Editing a nanobody against a HIRAN domain-containing protein

Target sequence, from a Pseudomonadota HIRAN domain-containing protein (possibly a single domain of it): MLALLLGAGIASAQEQLTEAKVLLQSSRVAGFRYYEGRKLWPSMQLKDNLTLVREADNTYDANAVRVEWQGHKLGYVPRAENTALARFMDHGQHMEARITALSKDKRRGRWIEFDVYLSH

Starting nanobody (VHH) sequence: QLQLVESGGGLVQAGGSMRLSCAASGSISGAAMGWHRQAPGKQRELVAAIFEDLKIQDDSVKGRFTISRDNTKNTVYLQMNSLKVEDTAVYYCARLRLSNILSASYWGQGTQVTVSS

Predicted complex (target, then binder):
């Protein structure tokens, strides 16, 4: 009797906890050099959260997904990689994104890579 | 009501390959479909999902498992390569909720996969 109540309580708490995150994709930020990312580079760290913002009204790319760090525009999810992501976001799927690499090269400049996770 | 019936499970040696099939009783065109697994003593977890041109794999199976579908046969597949003992579980086909693909609106009955050393 008491074990069933504990089991129900444990199951209820586990049901409130989100499932483990599922990796959707790994990408670079497209257009990074054209926005604030180059200036903000020294302030970014691995595992920093990125905000993905659906730009459904973007006239250049109907599937556009903007990438932001602390409210600053860094660029976009690459067009070649954004179609399914845009569809998931349009259906209300929750997303998390985190910086996985901070890279620089004297010839190529600065860029970042990030992972996108599906979450609750 | 949609019914999902898994087949193709069984016993396989580590390093081997196996293909699971999931027959749906109705159209799966336009649906998010997936495979979950439940190992003994563990919670059911998403292994792979397919929605339109997107295929998703859990990190533990990335590069080893491939989900696919044939809409004309209303069938979803899971190709499993380089199997490990840790892949031993009951595998469930599922129709996933688009607003939360970590959960499902319909489940199959499951098929056992056992990987021996």
């Amino acid at each position: 009797m008491l074990a069933l109540l504990l089991g129900a309580g444990i199951a209820s708490a586990q049901e409130q906890l989100t499932e483990a995150k599922v990796l959707l994709q790994s990408s670079r930020v497209a257009g990074f050099r054209y926005y604030e990312g180059r200036k903000l580079w020294p302030s970014m760290q691995l595992k920093d959260n990125l905000t993905l913002v659906r730009e459904a009204d973007n006239t250049y790319d109907a599937n556009a997904v903007r990438v932001e760090w602390q409210g600053h525009k860094l660029g976009y999810v690459p067009r070649a990689e954004n179609t399914a992501l845009a569809r998931f976001m349009d259906h209300g799927q929750h997303m998390e994104a985190r910086i996985t690499a901070l890279s620089k090269d004297k010839r190529r400049g600065r860029w970042i890579e990030f992972d996108v996770y599906l979450s609750h | 009501q949609l019914q999902l019936v898994e087949s193709g499970g069984g016993l396989v040696q580590a390093g081997g390959s196996m293909r699971l099939s999931c027959a749906a009783s109705g159209s799966i065109s336009g649906a998010a479909m997936g495979w979950h697994r439940q190992a003994p003593g563990k919670q059911r977890e998403l292994v792979a999902a397919i929605f339109e041109d997107l295929k998703i794999q859990d990190d533990s199976v990335k590069g080893r498992f491939t989900i696919s579908r044939d809409n004309t046969k209303n069938t979803v597949y899971l190709q499993m390569n380089s199997l490990k003992v840790e892949d031993t579980a009951v595998y469930y086909c599922a129709r996933l909720r688009l607003s939360n693909i970590l959960s499902a609106s319909y489940w199959g009955q499951g098929t056992q996969v056992t990987v021996s050393s």

The site on the target combines strand residues (Val22 to Gln25, and Leu118), helical residues (Thr83, Ala84, Leu85, Arg87, Phe88 and His91) and loop residues (Ala20, Lys21, Ala80, Gly92, Gln93, Ser119 and His120). Numbering runs sequentially along each chain and follows no antibody scheme. All structures and binding effects described here are predicted by computation, not measured.

Each variant carries an edit to the binder and is compared with the template, meaning the best design so far. The first template is the starting nanobody, which cannot be placed on the target with confidence.

1. What does Ile101Lys do in the binder's CDR3? Result: The variant ranks worse than the template. A branched hydrocarbon side chain gives way to a long, positively charged one. Neither design has a dependable position on the target, so the decline cannot be traced to a contact, and the edit is dropped.

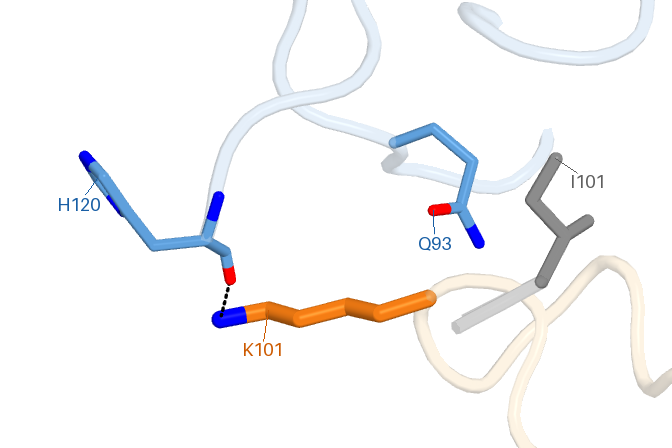
Ile101Lys is shown near target Gln93 and His120, with the old binder laid onto the new pose and, as in all close-ups, the old side chain gray, the new one orange and target residues blue. Dashes in these pictures mark polar contacts in a single prediction; a bond that most other predictions lack is treated as absent in the text.

2. How does an aromatic ring fare at the same position, in Ile101Tyr? Result: This edit is predicted to impair binding. Tyrosine keeps much of the nonpolar surface but is larger, flatter and tipped with a hydroxyl. The pose is uncertain before and after, which leaves the cause open, and binder Ile101 stays.

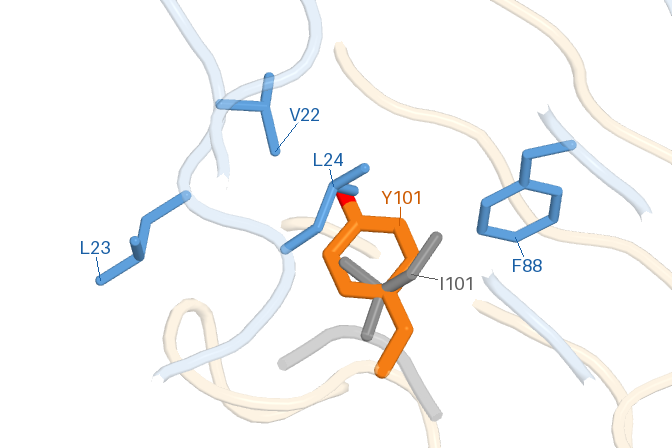
Ile101Tyr appears with target Val22, Leu23, Leu24 and Phe88, the old binder overlaid on the new pose.

3. What happens one residue further along CDR3, with Leu102Tyr? Result: It ranks worse, and the template keeps its leucine. The edit adds bulk and a group that can form hydrogen bonds, but the binder still finds no reliable placement, so there are no contacts to compare.

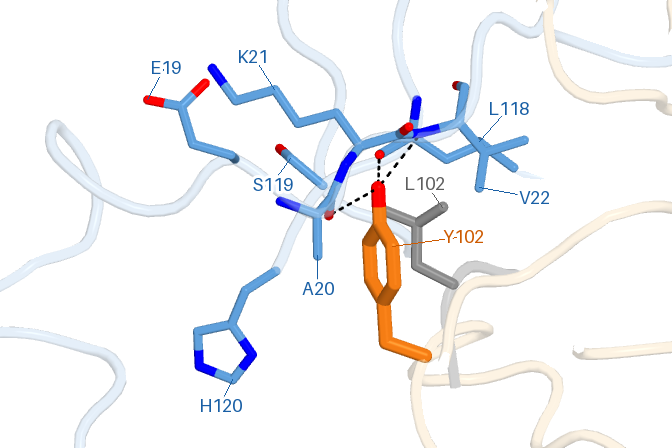
Leu102Tyr is drawn among target Glu19 to Val22 and Leu118 to His120.

4. What comes of reversing a charge in CDR2 with Glu52Lys? Result: The reversal is predicted to impair binding and is not kept. A negative carboxylate becomes a positive amine, which may suit the target's local charges less well. That is only an inference, since both poses are uncertain.

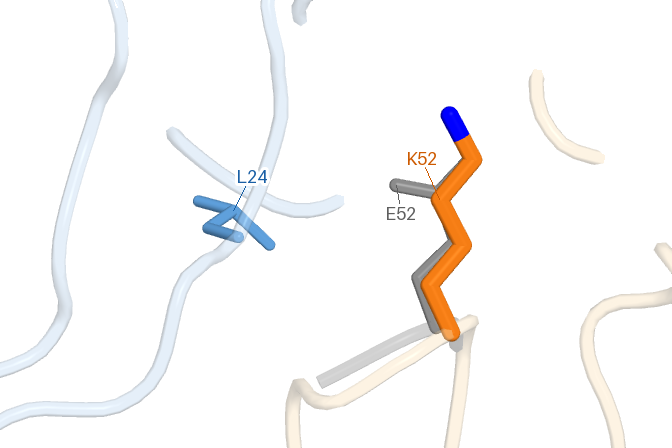
Glu52Lys is shown with target Leu24, the old binder superimposed on the new pose.

5. How does CDR2 respond to Leu54Gly? Result: The glycine variant ranks worse, so the template is unchanged. Glycine removes the hydrophobic side chain and lets the backbone move more freely. Either change could be costly, and without a trustworthy pose the two cannot be told apart.

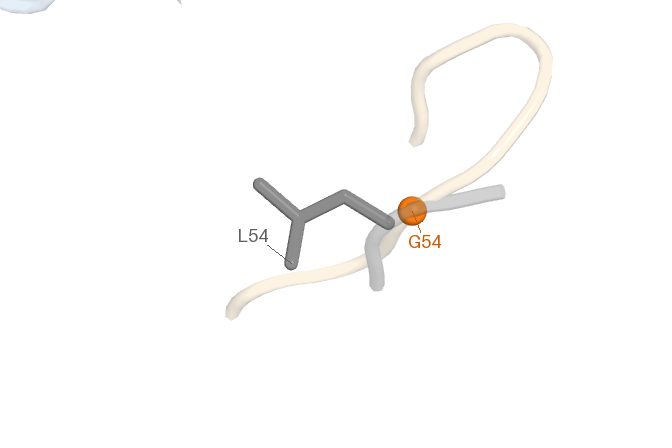
Leu54Gly is shown with the old binder laid onto the new pose and no target residue near enough to draw.

6. What is the effect of a small polar residue in CDR3, with Leu102Ser? Result: Serine is predicted to impair binding, and the starting design remains the template. The edit trades leucine's reach and nonpolar surface for a short hydroxyl side chain. The binder's placement is still unresolved, so no particular contact can be blamed.

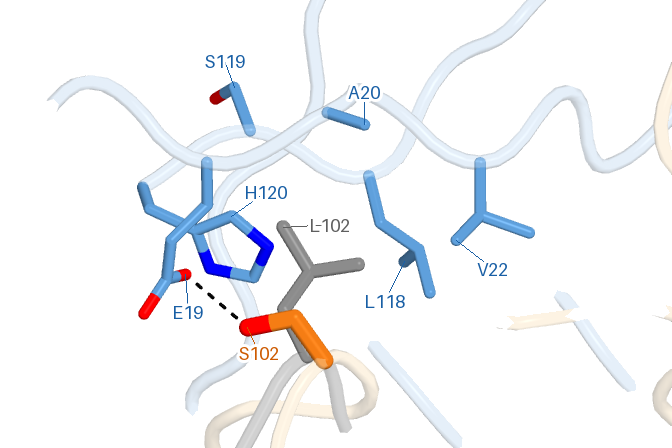
Leu102Ser appears beside target Glu19, Ala20, Val22 and Leu118 to His120.

7. What does Gln57Arg do in CDR2? Result: This variant ranks better and becomes the template. A neutral amide is replaced by a longer, positively charged side chain, and the binder now has a pose clear enough for its contacts to be read. Binder Arg57 itself holds no consistent contact with the target, however, so direct contacts do not explain the gain. The effect may be indirect, perhaps through the shape of CDR2.

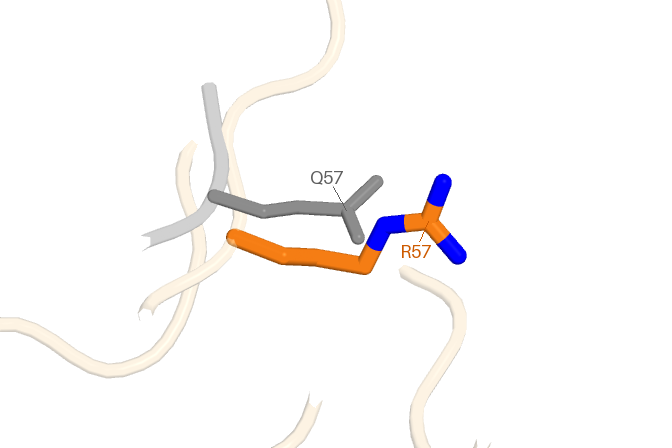
Gln57Arg is shown with no target residue close enough to be drawn.

8. How does Phe51Ile, in CDR2, compare with the Arg57 template? Result: It ranks worse and is set aside. In the template, binder Phe51 rests against Ala84, Arg87 and Phe88 on the target helix, whereas with isoleucine the pose becomes uncertain. Both side chains are hydrophobic, which suggests that the breadth or flat shape of the ring matters for covering this surface.

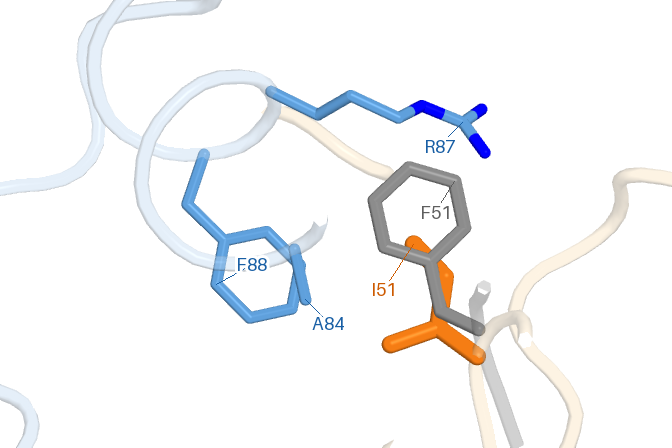
Phe51Ile is drawn with target Ala84, Arg87 and Phe88.

9. What follows from shortening a CDR3 side chain with Leu98Ala? Result: The edit is predicted to impair binding severely. Binder Leu98 lies against the rings of target Phe88 and His91, and the alanine variant has no dependable pose. A lone methyl group probably cannot reach across the space that leucine fills, and the template keeps Leu98.

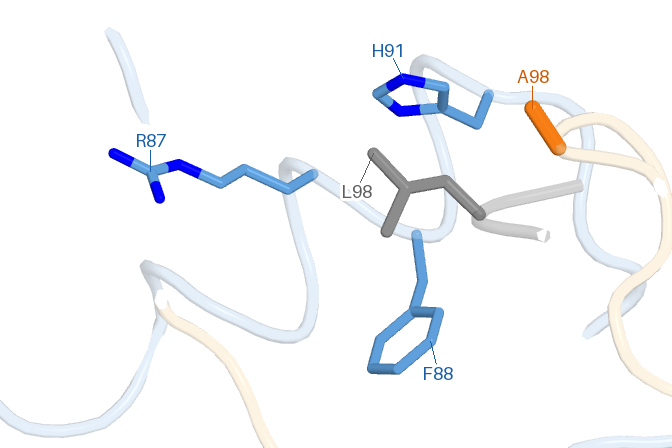
Leu98Ala is shown beside target Arg87, Phe88 and His91.

10. What about Leu98Lys at the same position? Result: Lysine ranks worse than leucine and is not adopted. The template's contacts with target Phe88 and His91 give way to an uncertain placement. Lysine's hydrocarbon stem may replace some of leucine's surface, which would fit a milder decline than alanine's, but it lacks the branch and brings a charge that is costly to bury.

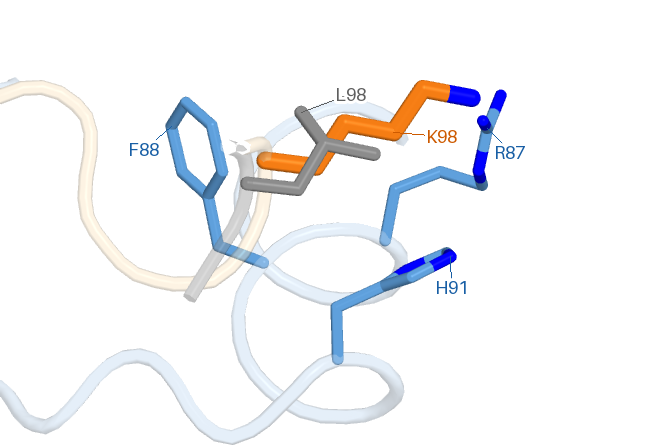
Leu98Lys appears with target Arg87, Phe88 and His91, the variant laid onto the earlier design's pose.

11. How does CDR3 take the exchange of one hydrophobic residue for another in Ile101Met? Result: Methionine is predicted to impair binding, so the template stands. Binder Ile101 nestles against target Phe88 and Leu118, while its backbone forms a hydrogen bond to target Gln93. The variant cannot be placed reliably. A longer, more flexible chain may fit this spot less snugly than compact isoleucine.

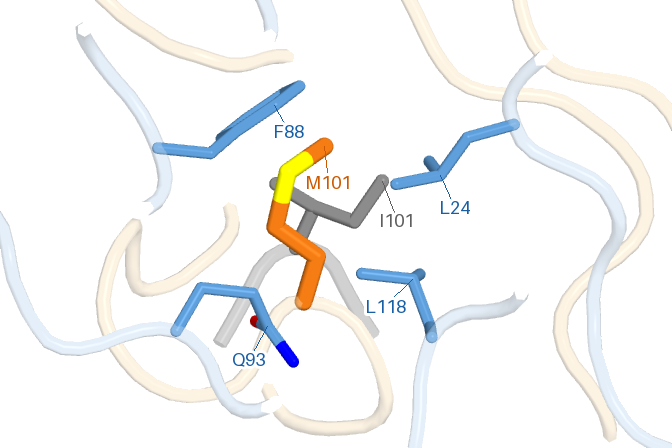
Ile101Met is drawn among target Leu24, Phe88, Gln93 and Leu118.

12. What does Ile101Val do there? Result: It ranks worse, and isoleucine is retained. Valine branches next to the backbone just as isoleucine does but is one carbon smaller, and even this modest change leaves the pose in doubt. The missing carbon may be needed to fill the space by target Phe88 and Leu118.

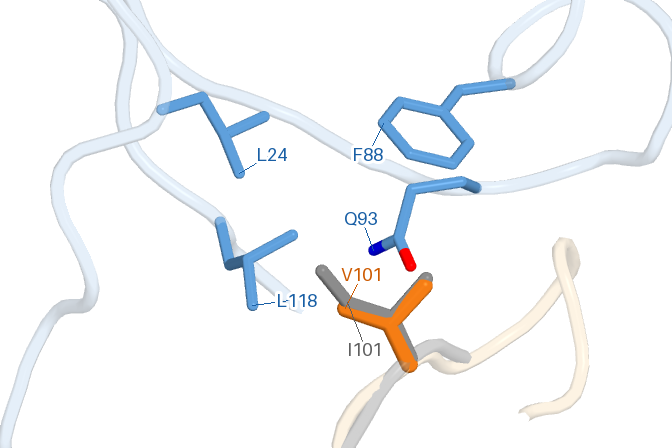
Ile101Val is shown with target Leu24, Phe88, Gln93 and Leu118, the variant overlaid on the earlier design's pose.

13. How does Leu98Tyr, which puts a ring into CDR3, turn out? Result: The variant ranks far worse and is discarded. Tyrosine could in principle stack with target Phe88 or His91, which the leucine touches, yet no convincing pose emerges. The rigid ring may be too bulky. Together with alanine and lysine, this points to a position that favors a medium-sized aliphatic side chain.

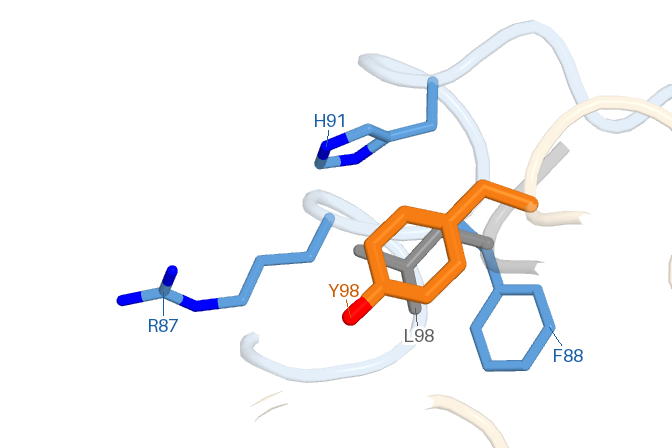
Leu98Tyr appears next to target Arg87, Phe88 and His91.

14. What happens when Ile56Leu moves a side-chain branch in CDR2? Result: The swap is predicted to impair binding, and the template stays as it is. Binder Ile56 makes a hydrophobic contact with Leu24 on the target strand, but the leucine variant has no settled placement. The two residues are isomers, so shape or backbone preference is the likely cause, as isoleucine's branching favors an extended chain.

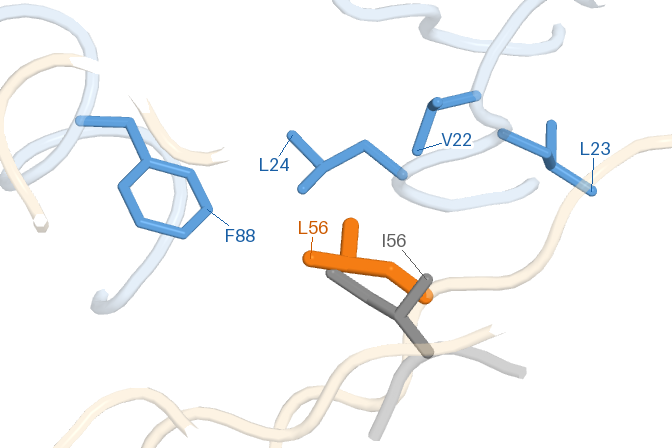
Ile56Leu is drawn with target Val22, Leu23, Leu24 and Phe88.

15. What does a positive charge do in CDR3, with Leu102Arg? Result: The edit is predicted to improve binding and joins Gln57Arg in the template. Binder Leu102 touches target Leu118, and arginine keeps that contact while adding a hydrogen bond to the backbone of target Ser119. Elsewhere, binder Leu46 now meets target Val22, and binder Ile56 reaches target Phe88. Arginine plausibly suits this spot because its stem supplies nonpolar surface while its tip donates a hydrogen bond. Tyrosine and serine may lack that flexible reach, although they were tried only on the starting design.

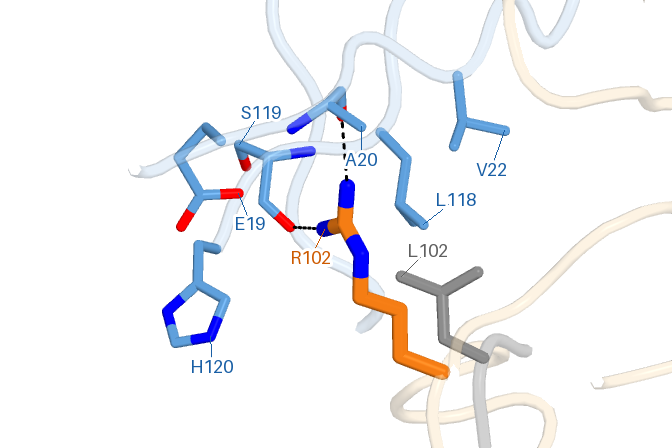
Leu102Arg is shown among target Glu19, Ala20, Val22 and Leu118 to His120.

16. How does an unbranched side chain fare in CDR2, with Leu54Met? Result: This variant ranks far better and takes over as the template. Binder Leu54 contacts target Gln25 and Ala84. Methionine keeps both and extends to target Leu24, Leu85 and Phe88, so its flexible chain appears to settle further into the hydrophobic patch between strand and helix. That reading also fits the earlier decline with glycine, which has no side chain to offer. Nearby, binder Arg57 now lies against target Leu23 and forms a backbone-to-backbone hydrogen bond with it, while binder Asp58 gains a contact with target Val22 and binder Leu46 loses its own. Part of the gain may come from this closer pairing along the strand.

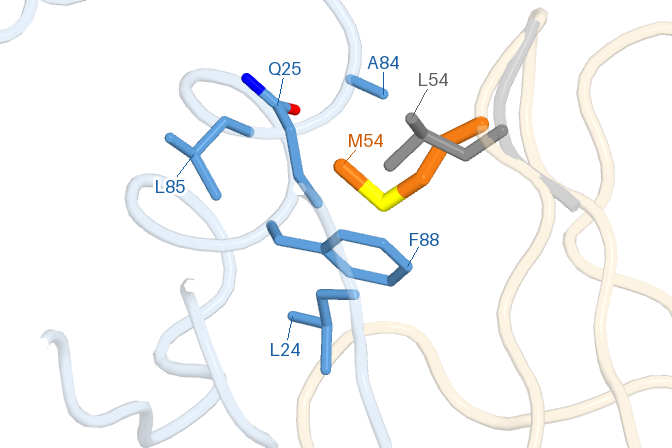
Leu54Met appears with target Leu24, Gln25, Ala84, Leu85 and Phe88.

17. What is the effect of Ile101Phe on CDR3 of this template? Result: Phenylalanine is predicted to impair binding greatly and is not carried forward. Binder Ile101 still sits against target Phe88 and Leu118, with its backbone bonded to target Gln93, whereas the variant's pose is unreliable. The ring probably crowds this space. Since lysine, tyrosine, methionine and valine also rank worse than their templates, isoleucine's particular shape seems to count for more than hydrophobicity alone.

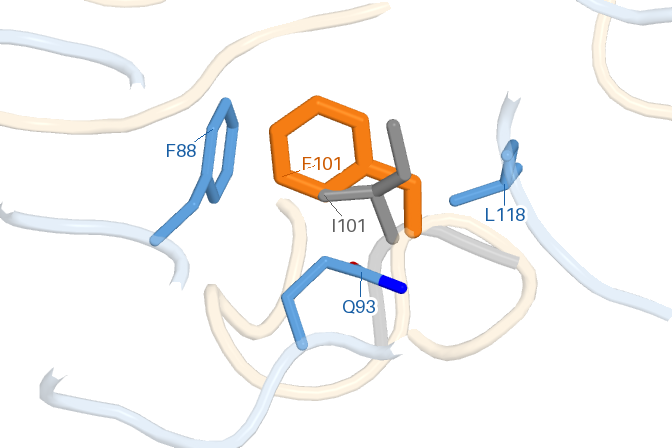
Ile101Phe is drawn with target Phe88, Gln93 and Leu118, the variant superimposed on the earlier design's pose.

18. What does Gly30Gln do in CDR1? Result: The variant ranks about level with the template, which is kept. Binder Gly30 only grazes target Arg87, and glutamine does no more despite its longer, polar side chain. The position seems to lie at the rim of the interface, where this addition makes little difference.

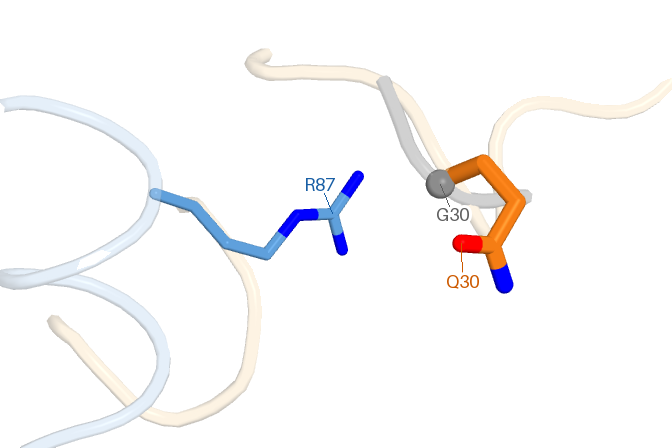
Gly30Gln is shown near target Arg87.

The best design overall is Leu54Met + Gln57Arg + Leu102Arg. It ranks far better than the starting nanobody, and its interface is predicted with confidence.

Final sequence: QLQLVESGGGLVQAGGSMRLSCAASGSISGAAMGWHRQAPGKQRELVAAIFEDMKIRDDSVKGRFTISRDNTKNTVYLQMNSLKVEDTAVYYCARLRLSNIRSASYWGQGTQVTVSS

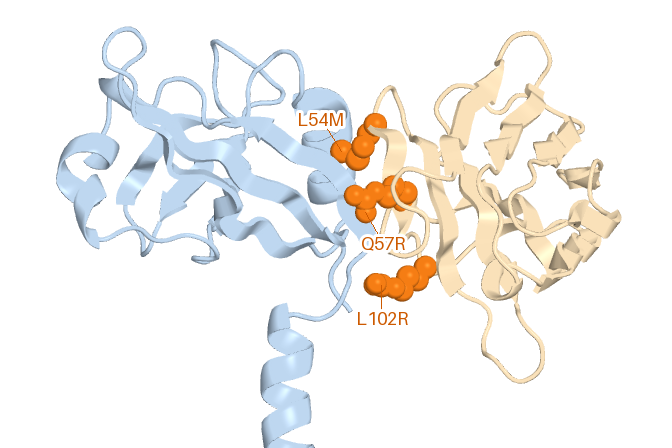
The whole final complex is shown with the target pale blue, the binder pale orange and the side chains that differ from the start as orange spheres.

What does this target want from a binder? The predictions favor closely fitted hydrophobic side chains gathered around target Phe88, supplied by both CDR2 and CDR3. In CDR2, that means the aromatic ring of binder Phe51 against the helix, flexible Met54 between helix and strand, and branched Ile56 against target Leu24 and Phe88. In CDR3, it means medium-sized aliphatic residues, with binder Leu98 beside target Phe88 and His91, and binder Ile101 beside target Phe88 and Leu118.

Around that core, the favored design adds polar contacts. Binder Glu52 forms a salt bridge with target Arg87, which in hindsight may explain why lysine ranks worse there. The backbones of binder Arg57 and framework residue Asp59 pair with those of target Leu23 and Lys21, respectively, and the backbone of binder Ile101 bonds to target Gln93. Arginine is favored over glutamine at binder position 57, though the reason is unclear. At binder position 102, arginine both touches target Leu118 and reaches the backbone of target Ser119.

The predictions argue against shrinking, enlarging or charging binder Leu98 and Ile101, with the steepest declines for alanine or tyrosine at 98 and phenylalanine at 101. On the starting design, they also disfavor lysine at 52, glycine at 54, and tyrosine or serine at 102. Even mild-looking swaps such as Phe51Ile, Ile56Leu and Ile101Val rank worse, while Leu54Met ranks far better, so each hydrophobic side chain is best chosen for the shape of the space it has to fill.